Reworking a minibinder against a Roadblock/LAMTOR2 domain

The target is a Roadblock/LAMTOR2 domain-containing protein from Nitrososphaerota.

Target sequence: MLKQLTFKGGIKQLTCRRDLKSTLDINENIQLENKCRKLLKNDEIRFVGMINPMGNLIFGGFNKYVDLFKNNEKRRQFYMQMALEISMRKDFDDVLGKINHITTNRDNILMIAMPINNHVLLIYAKPTATAEHLIAQVNVLGFSNLRLE

Starting binder: VLREVIRLLRKRGSPAAAAAFEKDDEAFELYERIRSGDDPPTAFRRLARRLIGKHGFSISEVTKILDILVDQ

In silico complex, binder last:
């Protein structure tokens, strides 16, 4: 059960939780990695990661920049919060329509969370990036075609 | 197993969370489903919602509680 954290041009393995196993087969892992690598070619994108329903990062990579979290515990808690926030907002899909993304503008970072089936694609970008442009790139790359369970 | 969960929460995290699990059998049952692999994503989500809705925890508090429990 391996989670991968990729820097530009490389893959850095992340510690997996003992009670979880990957929901991706080999072909889906290759597709996820290829799509993430294509996104990371955009210099505005600092991080791309896929978060499972329990808040575990199943794949991720950074473009030239170090992980923002110095504390693994805070990083895990942040991913759990993102998964829960998306899940809770889906409770209103029958009234408000399907949630497509959450965009958070911060002083030094633009963050986008996009539901992909029951997973969350998380992107950190330069604060000057245009969220709609990045979302369009994600859609063109076909992340929704991944078989995530 | 319940007493161990209560002790762990009191020592590493939140006495309030320990109290919640002590008096809420369904919250403990949802935790047991996560541990036993009985549809863990659904049980995880339901436990989080129950801690927020019934016990008044914030999302931040719930993520800390769940991180402690899942690290078992």
């Amino acid at each position: 059960m391996l989670k991968q954290l990729t820097f530009k041009g490389g893959i850095k393995q992340l510690t997996c939780r003992r009670d979880l196993k990957s929901t991706l087969d080999i072909n889906e892992n290759i597709q996820l990695e290829n799509k993430c690598r294509k996104l990371l070619k955009n210099d505005e994108i600092r991080f791309v990661g896929m978060i499972n329903p329990m808040g575990n990062l199943i794949f991720g990579g950074f473009n030239k920049y170090v992980d923002l979290f110095k504390n693994n515990e805070k990083r895990r808690q942040f991913y759990m919060q993102m998964a829960l926030e998306i899940s809770m907002r889906k409770d209103f899909d029958d009234v408000l329509g399907k949630i497509n993304h959450i965009t958070t503008n911060r002083d030094n970072i633009l963050m986008i969370a996009m539901p992909i089936n029951n997973h969350v694609l998380l992107i950190y970008a330069k604060p000057t990036a245009t969220a709609e442009h990045l979302i369009a790139q994600v859609n063109v790359l076909g992340f929704s075609n991944l078989r995530l369970e | 197993v319940l007493r161990e969960v209560i002790r762990l929460l009191r020592k590493r995290g939140s006495p309030a969370a320990a109290a919640a699990f002590e008096k809420d059998d369904e919250a403990f049952e949802l935790y047991e489903r996560i541990r036993s692999g009985d549809d863990p994503p659904t049980a995880f989500r339901r436990l989080a919602r129950r801690l927020i809705g019934k016990h008044g925890f914030s999302i931040s508090e719930v993520t800390k509680i769940l991180d402690i429990l899942v690290d078992q």

The structures here are computed, so every effect on binding is a prediction and not a measurement.

The first variant combines S60→L and T63→Q in the binder's fifth helix. S60 grazes the target's Q81, while T63 rests against Q81 and M80. Predicted binding is far weaker, and the binder has no reliable placement. Both replacements are longer and may crowd the target's helix, though either could be responsible.

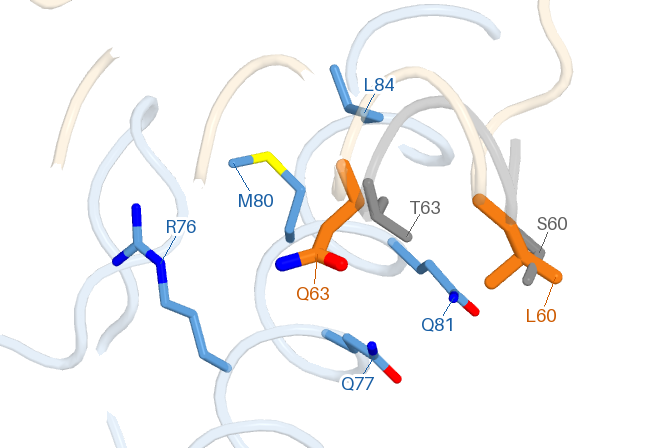
S60→L and T63→Q near target residues Q77, M80 and Q81, with old side chains in gray, new ones in orange and the target's residues in blue. Here and below, any dashes link polar atoms that lie close in one sampled model; the text goes by what most predictions agree on, which may be fewer bonds.

Next come R49→Y, I59→T, L66→F and D67→E. The binder's R49 hydrogen-bonds to the side chain and backbone of the target's S87 and forms a salt bridge with D91. I59 leans on target Q81 and M88, L66 brushes M80, and D67 pairs with R17 and R76. This variant ranks far worse, with no credible complex. Tyrosine cannot replace arginine's positive charge, one plausible cause among four substitutions.

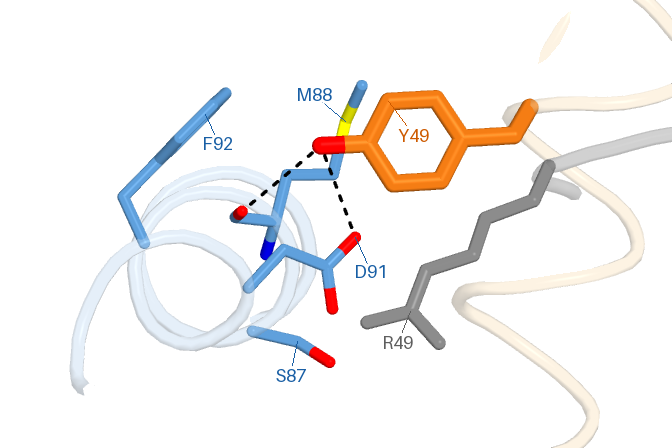
R49→Y beside target residues S87, M88, D91 and F92.

Another variant pairs T63→Q with V70→D, changing the binder's contacts with the target's M80 and Q81 and with its R17, respectively. It comes out far behind in the prediction, and its position on the target is uncertain. Glutamine at 63 is now common to two large losses, suggesting a poor fit for a long polar side chain.

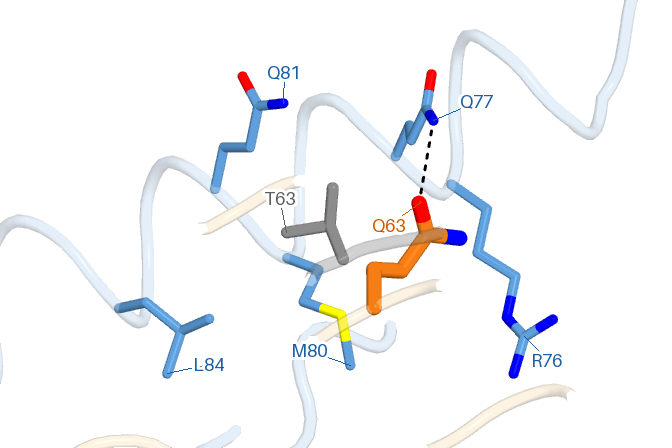
T63→Q among target residues Q77, M80, Q81 and L84.

A48→V and V62→F alter two binder residues facing the target's L84, which A48 sits against and V62 only skims. The pair is expected to reduce affinity sharply, and no convincing arrangement emerges. Both add bulk around the same leucine, where there may be little room.

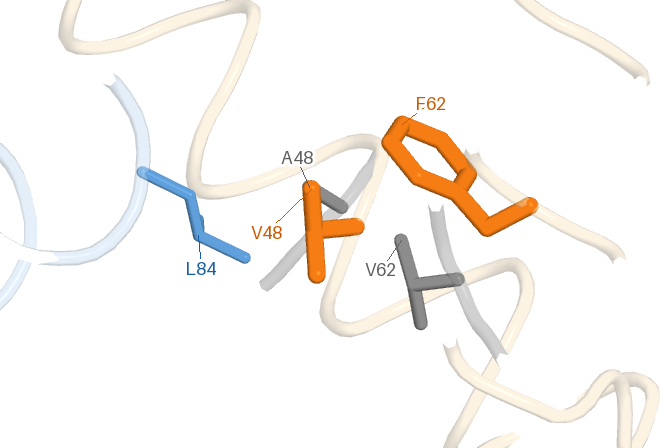
A48→V and V62→F around the target's L84.

R49→Y returns alongside K64→T. The arginine holds the target's S87 and D91, whereas the lysine just reaches Q77. The combination is predicted to be very harmful, leaving the binding mode unresolved. Since K64 makes so little contact, losing the arginine's polar bonds is the likelier explanation.

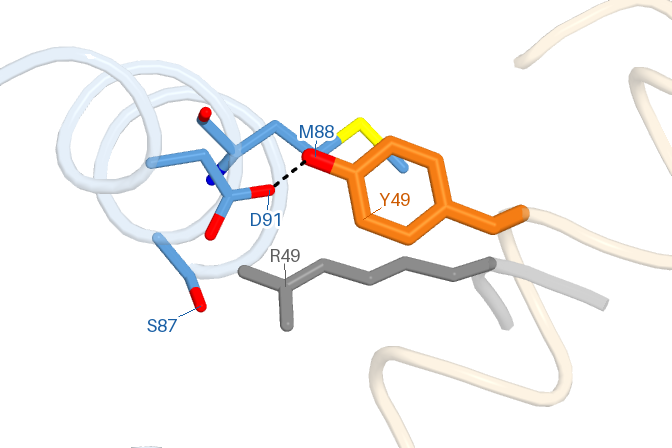
R49→Y with target residues S87, M88 and D91.

With P40→L and T63→N, the binder changes a proline lying against the target's M54 and the threonine over M80 and Q81. Predicted binding is much weaker, with no dependable docking. Asparagine may be too polar beside the methionine, or the fourth helix may need its rigid proline.

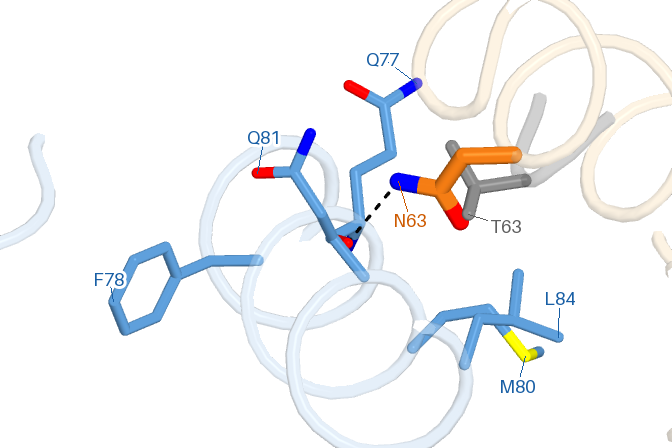
T63→N near target residues Q77, M80, Q81 and L84.

The next set is A48→M, R49→G, I52→V and K64→R. In the binder's fourth helix, A48 meets the target's L84, R49 engages S87 and D91, and I52 covers M88. K64 lightly touches Q77. The variant ranks far worse and finds no well-defined position. Glycine removes the salt bridge and tends to loosen a helix, while methionine may overfill the space beside L84.

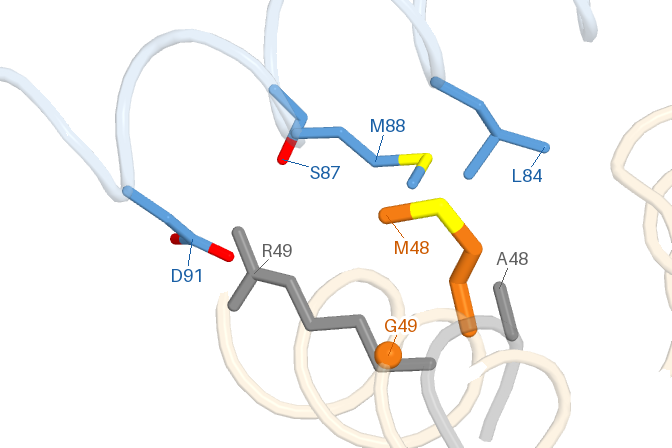
R49→G and A48→M facing target residues L84, S87, M88 and D91.

R45→K and V70→L replace binder residues that rest on the target's S87 and R17, respectively. This variant comes out ahead in the prediction and becomes the incumbent, the design that later substitutions build on. K45 only brushes S87 and D91, and L70 grazes M54. Elsewhere, the binder's R49 loses a hydrogen bond to S87 and its D67 loses contact with M80. These contacts do not explain the gain.

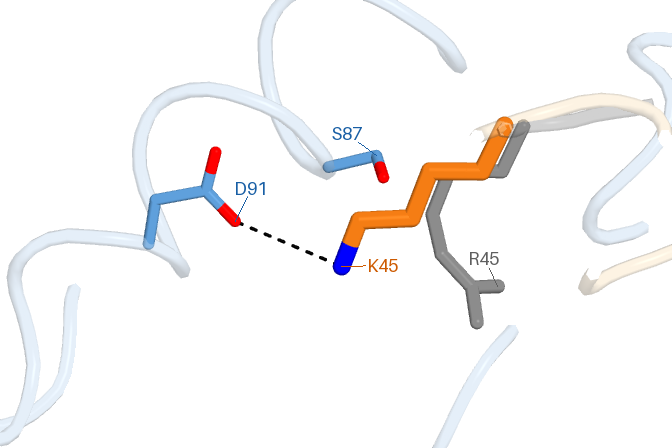
R45→K beside target residues S87 and D91.

I34→V, P41→V, D67→L and D71→F are tried together. The binder's I34 skims the target's M54, and P41 sits on P53. Both aspartates form salt bridges with the target's R76, although D67 also lies near the like-charged E73. Predicted binding is weaker. L67 and F71 now lie against R76 and M80, and V41 reaches M54 as well as P53, while the binder's P40 loses M54. The added nonpolar contact may not repay the loss of both salt bridges.

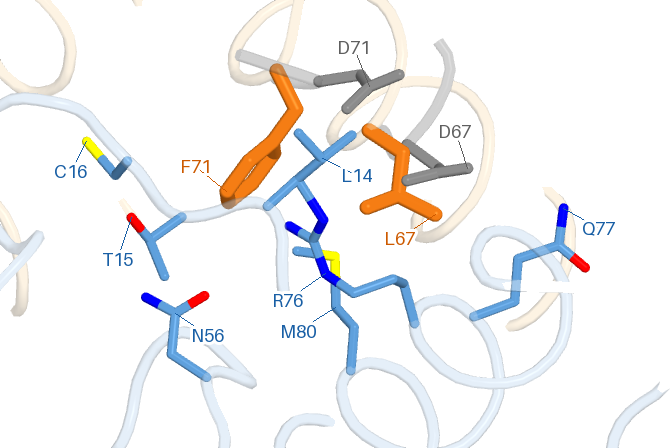
D67→L and D71→F near target residues R76, Q77 and M80.

K45→R restores the starting residue at a position just touching the target's S87 and D91. It comes with R49→P, replacing the arginine that lies across M88 and pairs with D91. The two are expected to reduce affinity greatly, and no trustworthy complex forms. The starting design docks with R45, so suspicion falls on the proline, which removes a charge and probably disrupts the helix.

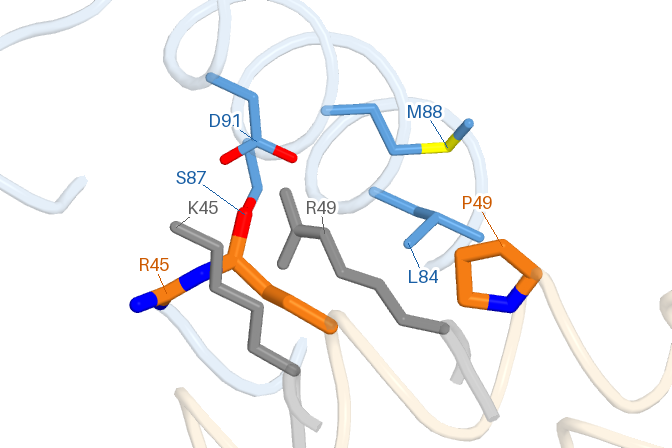
R49→P and K45→R opposite target residues L84, S87, M88 and D91.

A48→W, I59→A, K64→L and L66→E follow. These binder positions meet the target at L84, at Q81 and M88, faintly at Q77, and at M80, in that order. The variant falls far behind in the prediction, without a clear placement. Tryptophan is probably too large, alanine gives up nonpolar surface, and glutamate brings a charge next to methionine. Any of these could be enough.

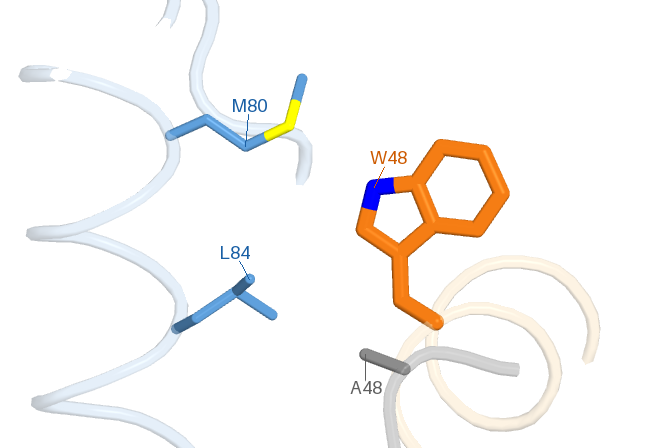
A48→W near target residues M80 and L84, with the variant laid onto the earlier design's pose.

G53→Y and D67→Y introduce two aromatic rings into the binder. G53 makes no lasting contact, and D67 touches the target's Q77 and pairs with R76, close to the negative E73. The pair is predicted to be helpful, and both are carried forward. Y53 settles onto the target's M88, and Y67 spreads across E73, R76 and Q77, though the binder's F44 and L66 draw back from M80. The rings likely help by covering more surface. Y67 also removes the repulsion from E73, and unlike the earlier leucine variant, this one leaves the binder's D71 in place.

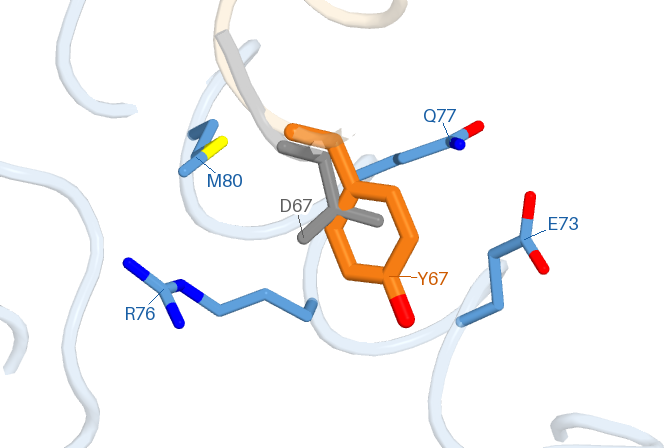
D67→Y with target residues E73, R76, Q77 and M80.

Next are F44→Y and T63→V. The binder's F44 contacts the target's M54 and L84, and T63 sits among Q77, M80 and Q81. Predicted binding is stronger, making this the incumbent. Y44 retains only M54, while V63 keeps all three neighbors. The binder's I59 gains contact with L84, and Y67 with M80. Valine has threonine's branched shape without its hydroxyl, so a compact nonpolar residue may suit this spot. That fits the losses with glutamine and asparagine, although Y44 could share the credit.

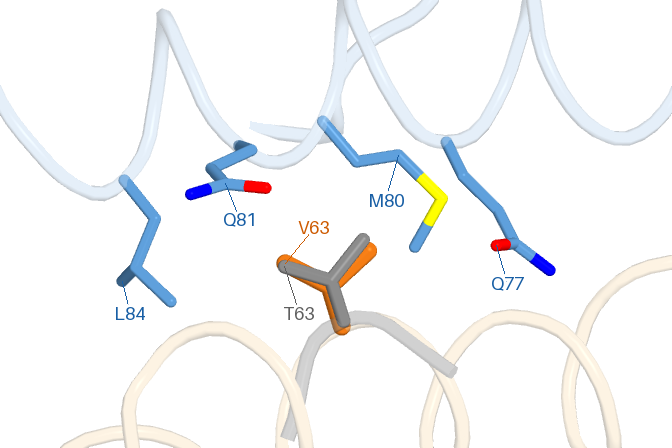
T63→V among target residues Q77, M80, Q81 and L84.

P40→D and S60→D put negative charges where the binder rests on the target's M54 and grazes Q81. The result ranks far worse. D60 still brushes Q81, but D40 makes no consistent contact, and the binder shifts. Its K45 picks up bonds to the target's S87 backbone and D91, while R49 loses the two hydrogen bonds it makes to S87 in the incumbent. Aspartate is probably a poor partner for M54, and the shift may spread the cost along the helix.

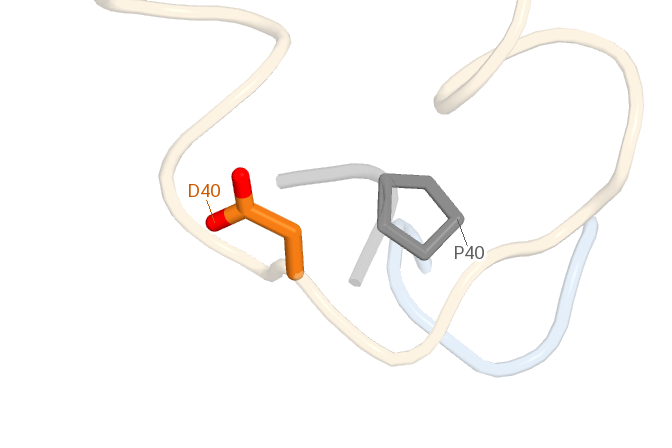
P40→D with the old binder laid onto the new pose, where no target residue is close enough to be drawn.

P41→K and L66→A change the binder's proline against the target's P53 and a leucine at the fringe of M80. They are expected to reduce affinity substantially. Yet K41 keeps P53 and adds a hydrogen bond to the backbone of the target's E149, and A66 still skims M80. The contacts do not account for the loss, which might instead reflect weaker support for the binder's own fold.

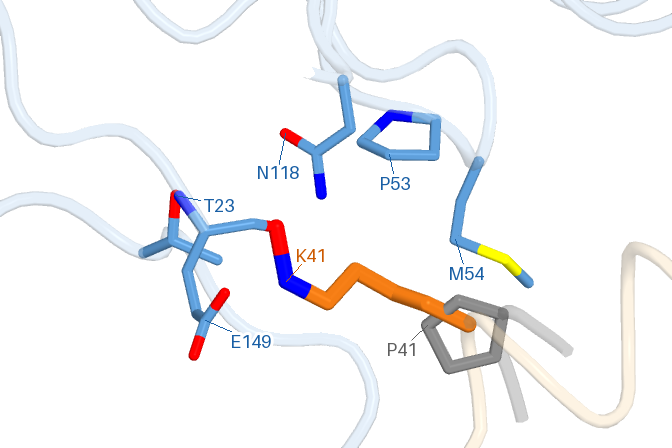
P41→K near target residues P53, M54 and E149.

P40→V and Y53→F modify the binder residues lying on the target's M54 and M88. This variant comes out behind in the prediction. Both replacements keep those partners, but the binder's R49 loses its hydrogen bonds to S87 and its contact with M88. Removing either the proline's rigidity or the tyrosine's hydroxyl may unsettle the arginine.

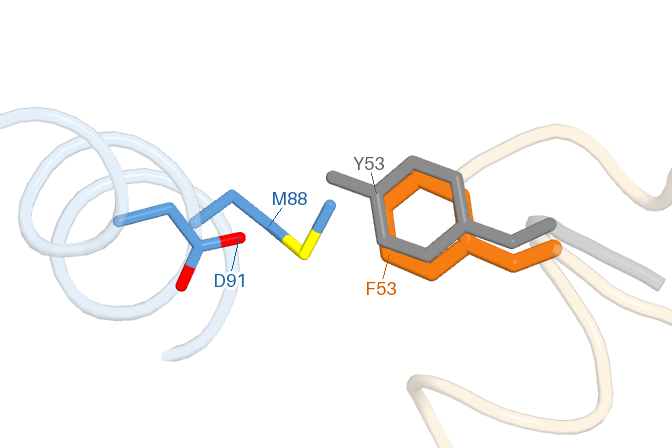
Y53→F beside target residues M88 and D91.

V1→M, R35→I, S60→P and Q72→A come as a group. Of these binder residues, only S60 has any regular contact, a light touch on the target's Q81. The group is expected to enhance affinity and is carried forward. P60 touches Q81 just as lightly, and the others remain off the interface, so the contacts offer no explanation. Proline might steady the start of the fifth helix in a way that leucine and aspartate cannot, but its effect is not isolated.

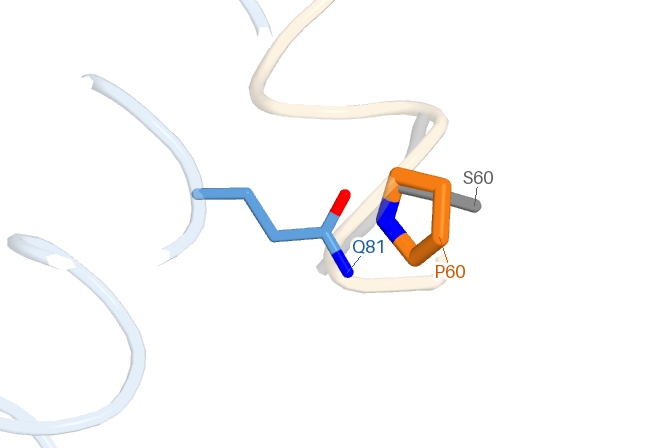
S60→P next to the target's Q81.

A48→G and D71→T alter the binder's alanine against the target's L84 and an aspartate that now only grazes R76. Predicted binding is far weaker. Neither new residue holds a contact, and the binder's I59 loses L84 and E85, although Y44 gains M80. Glycine likely leaves a gap and a floppier helix. Together with the earlier, larger replacements, this suggests that alanine is about the right size.

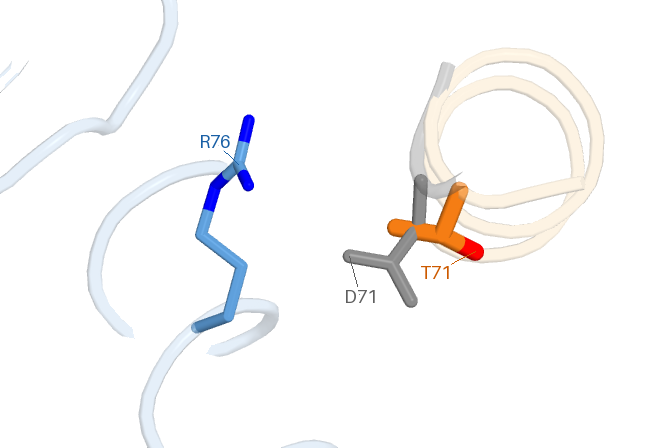
D71→T near the target's R76.

The best design overall carries V1→M, R35→I, F44→Y, R45→K, G53→Y, S60→P, T63→V, D67→Y, V70→L and Q72→A. It ranks far better than the start, and its interface is predicted with confidence.

Final binder: MLREVIRLLRKRGSPAAAAAFEKDDEAFELYERIISGDDPPTAYKRLARRLIYKHGFSIPEVVKILYILLDA

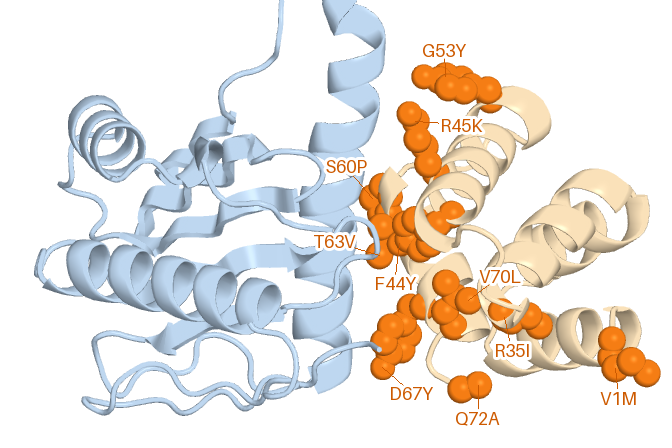
The whole final complex, with the target in pale blue, the binder in pale orange and side chains that differ from the start as orange spheres.

The predictions favor a binder that lays two helices against the target's helical stretch from E73 to D91 and the loop at P53 and M54. Since substitutions always came in groups, each preference is an inference. On the binder's fourth helix, keep arginine at 49 to bond with the target's S87 and D91, and alanine at 48 to fit against L84. I52 and a tyrosine at 53 cover the target's M88, while P41 and Y44 meet the loop. On the fifth helix, the predictions favor isoleucine at 59 against the target's Q81, L84 and E85, a compact nonpolar valine at 63 over M80, and a broad tyrosine at 67 across E73, R76, Q77 and M80.

The predictions argue against replacing the binder's R49, making position 48 larger or smaller, putting a polar amide at 63, or removing both acidic partners of the target's R76 together. Every variant that changes P40, P41 or L66 also ranks worse, even when the replacement keeps its contact with the target, so these binder residues are best left in place.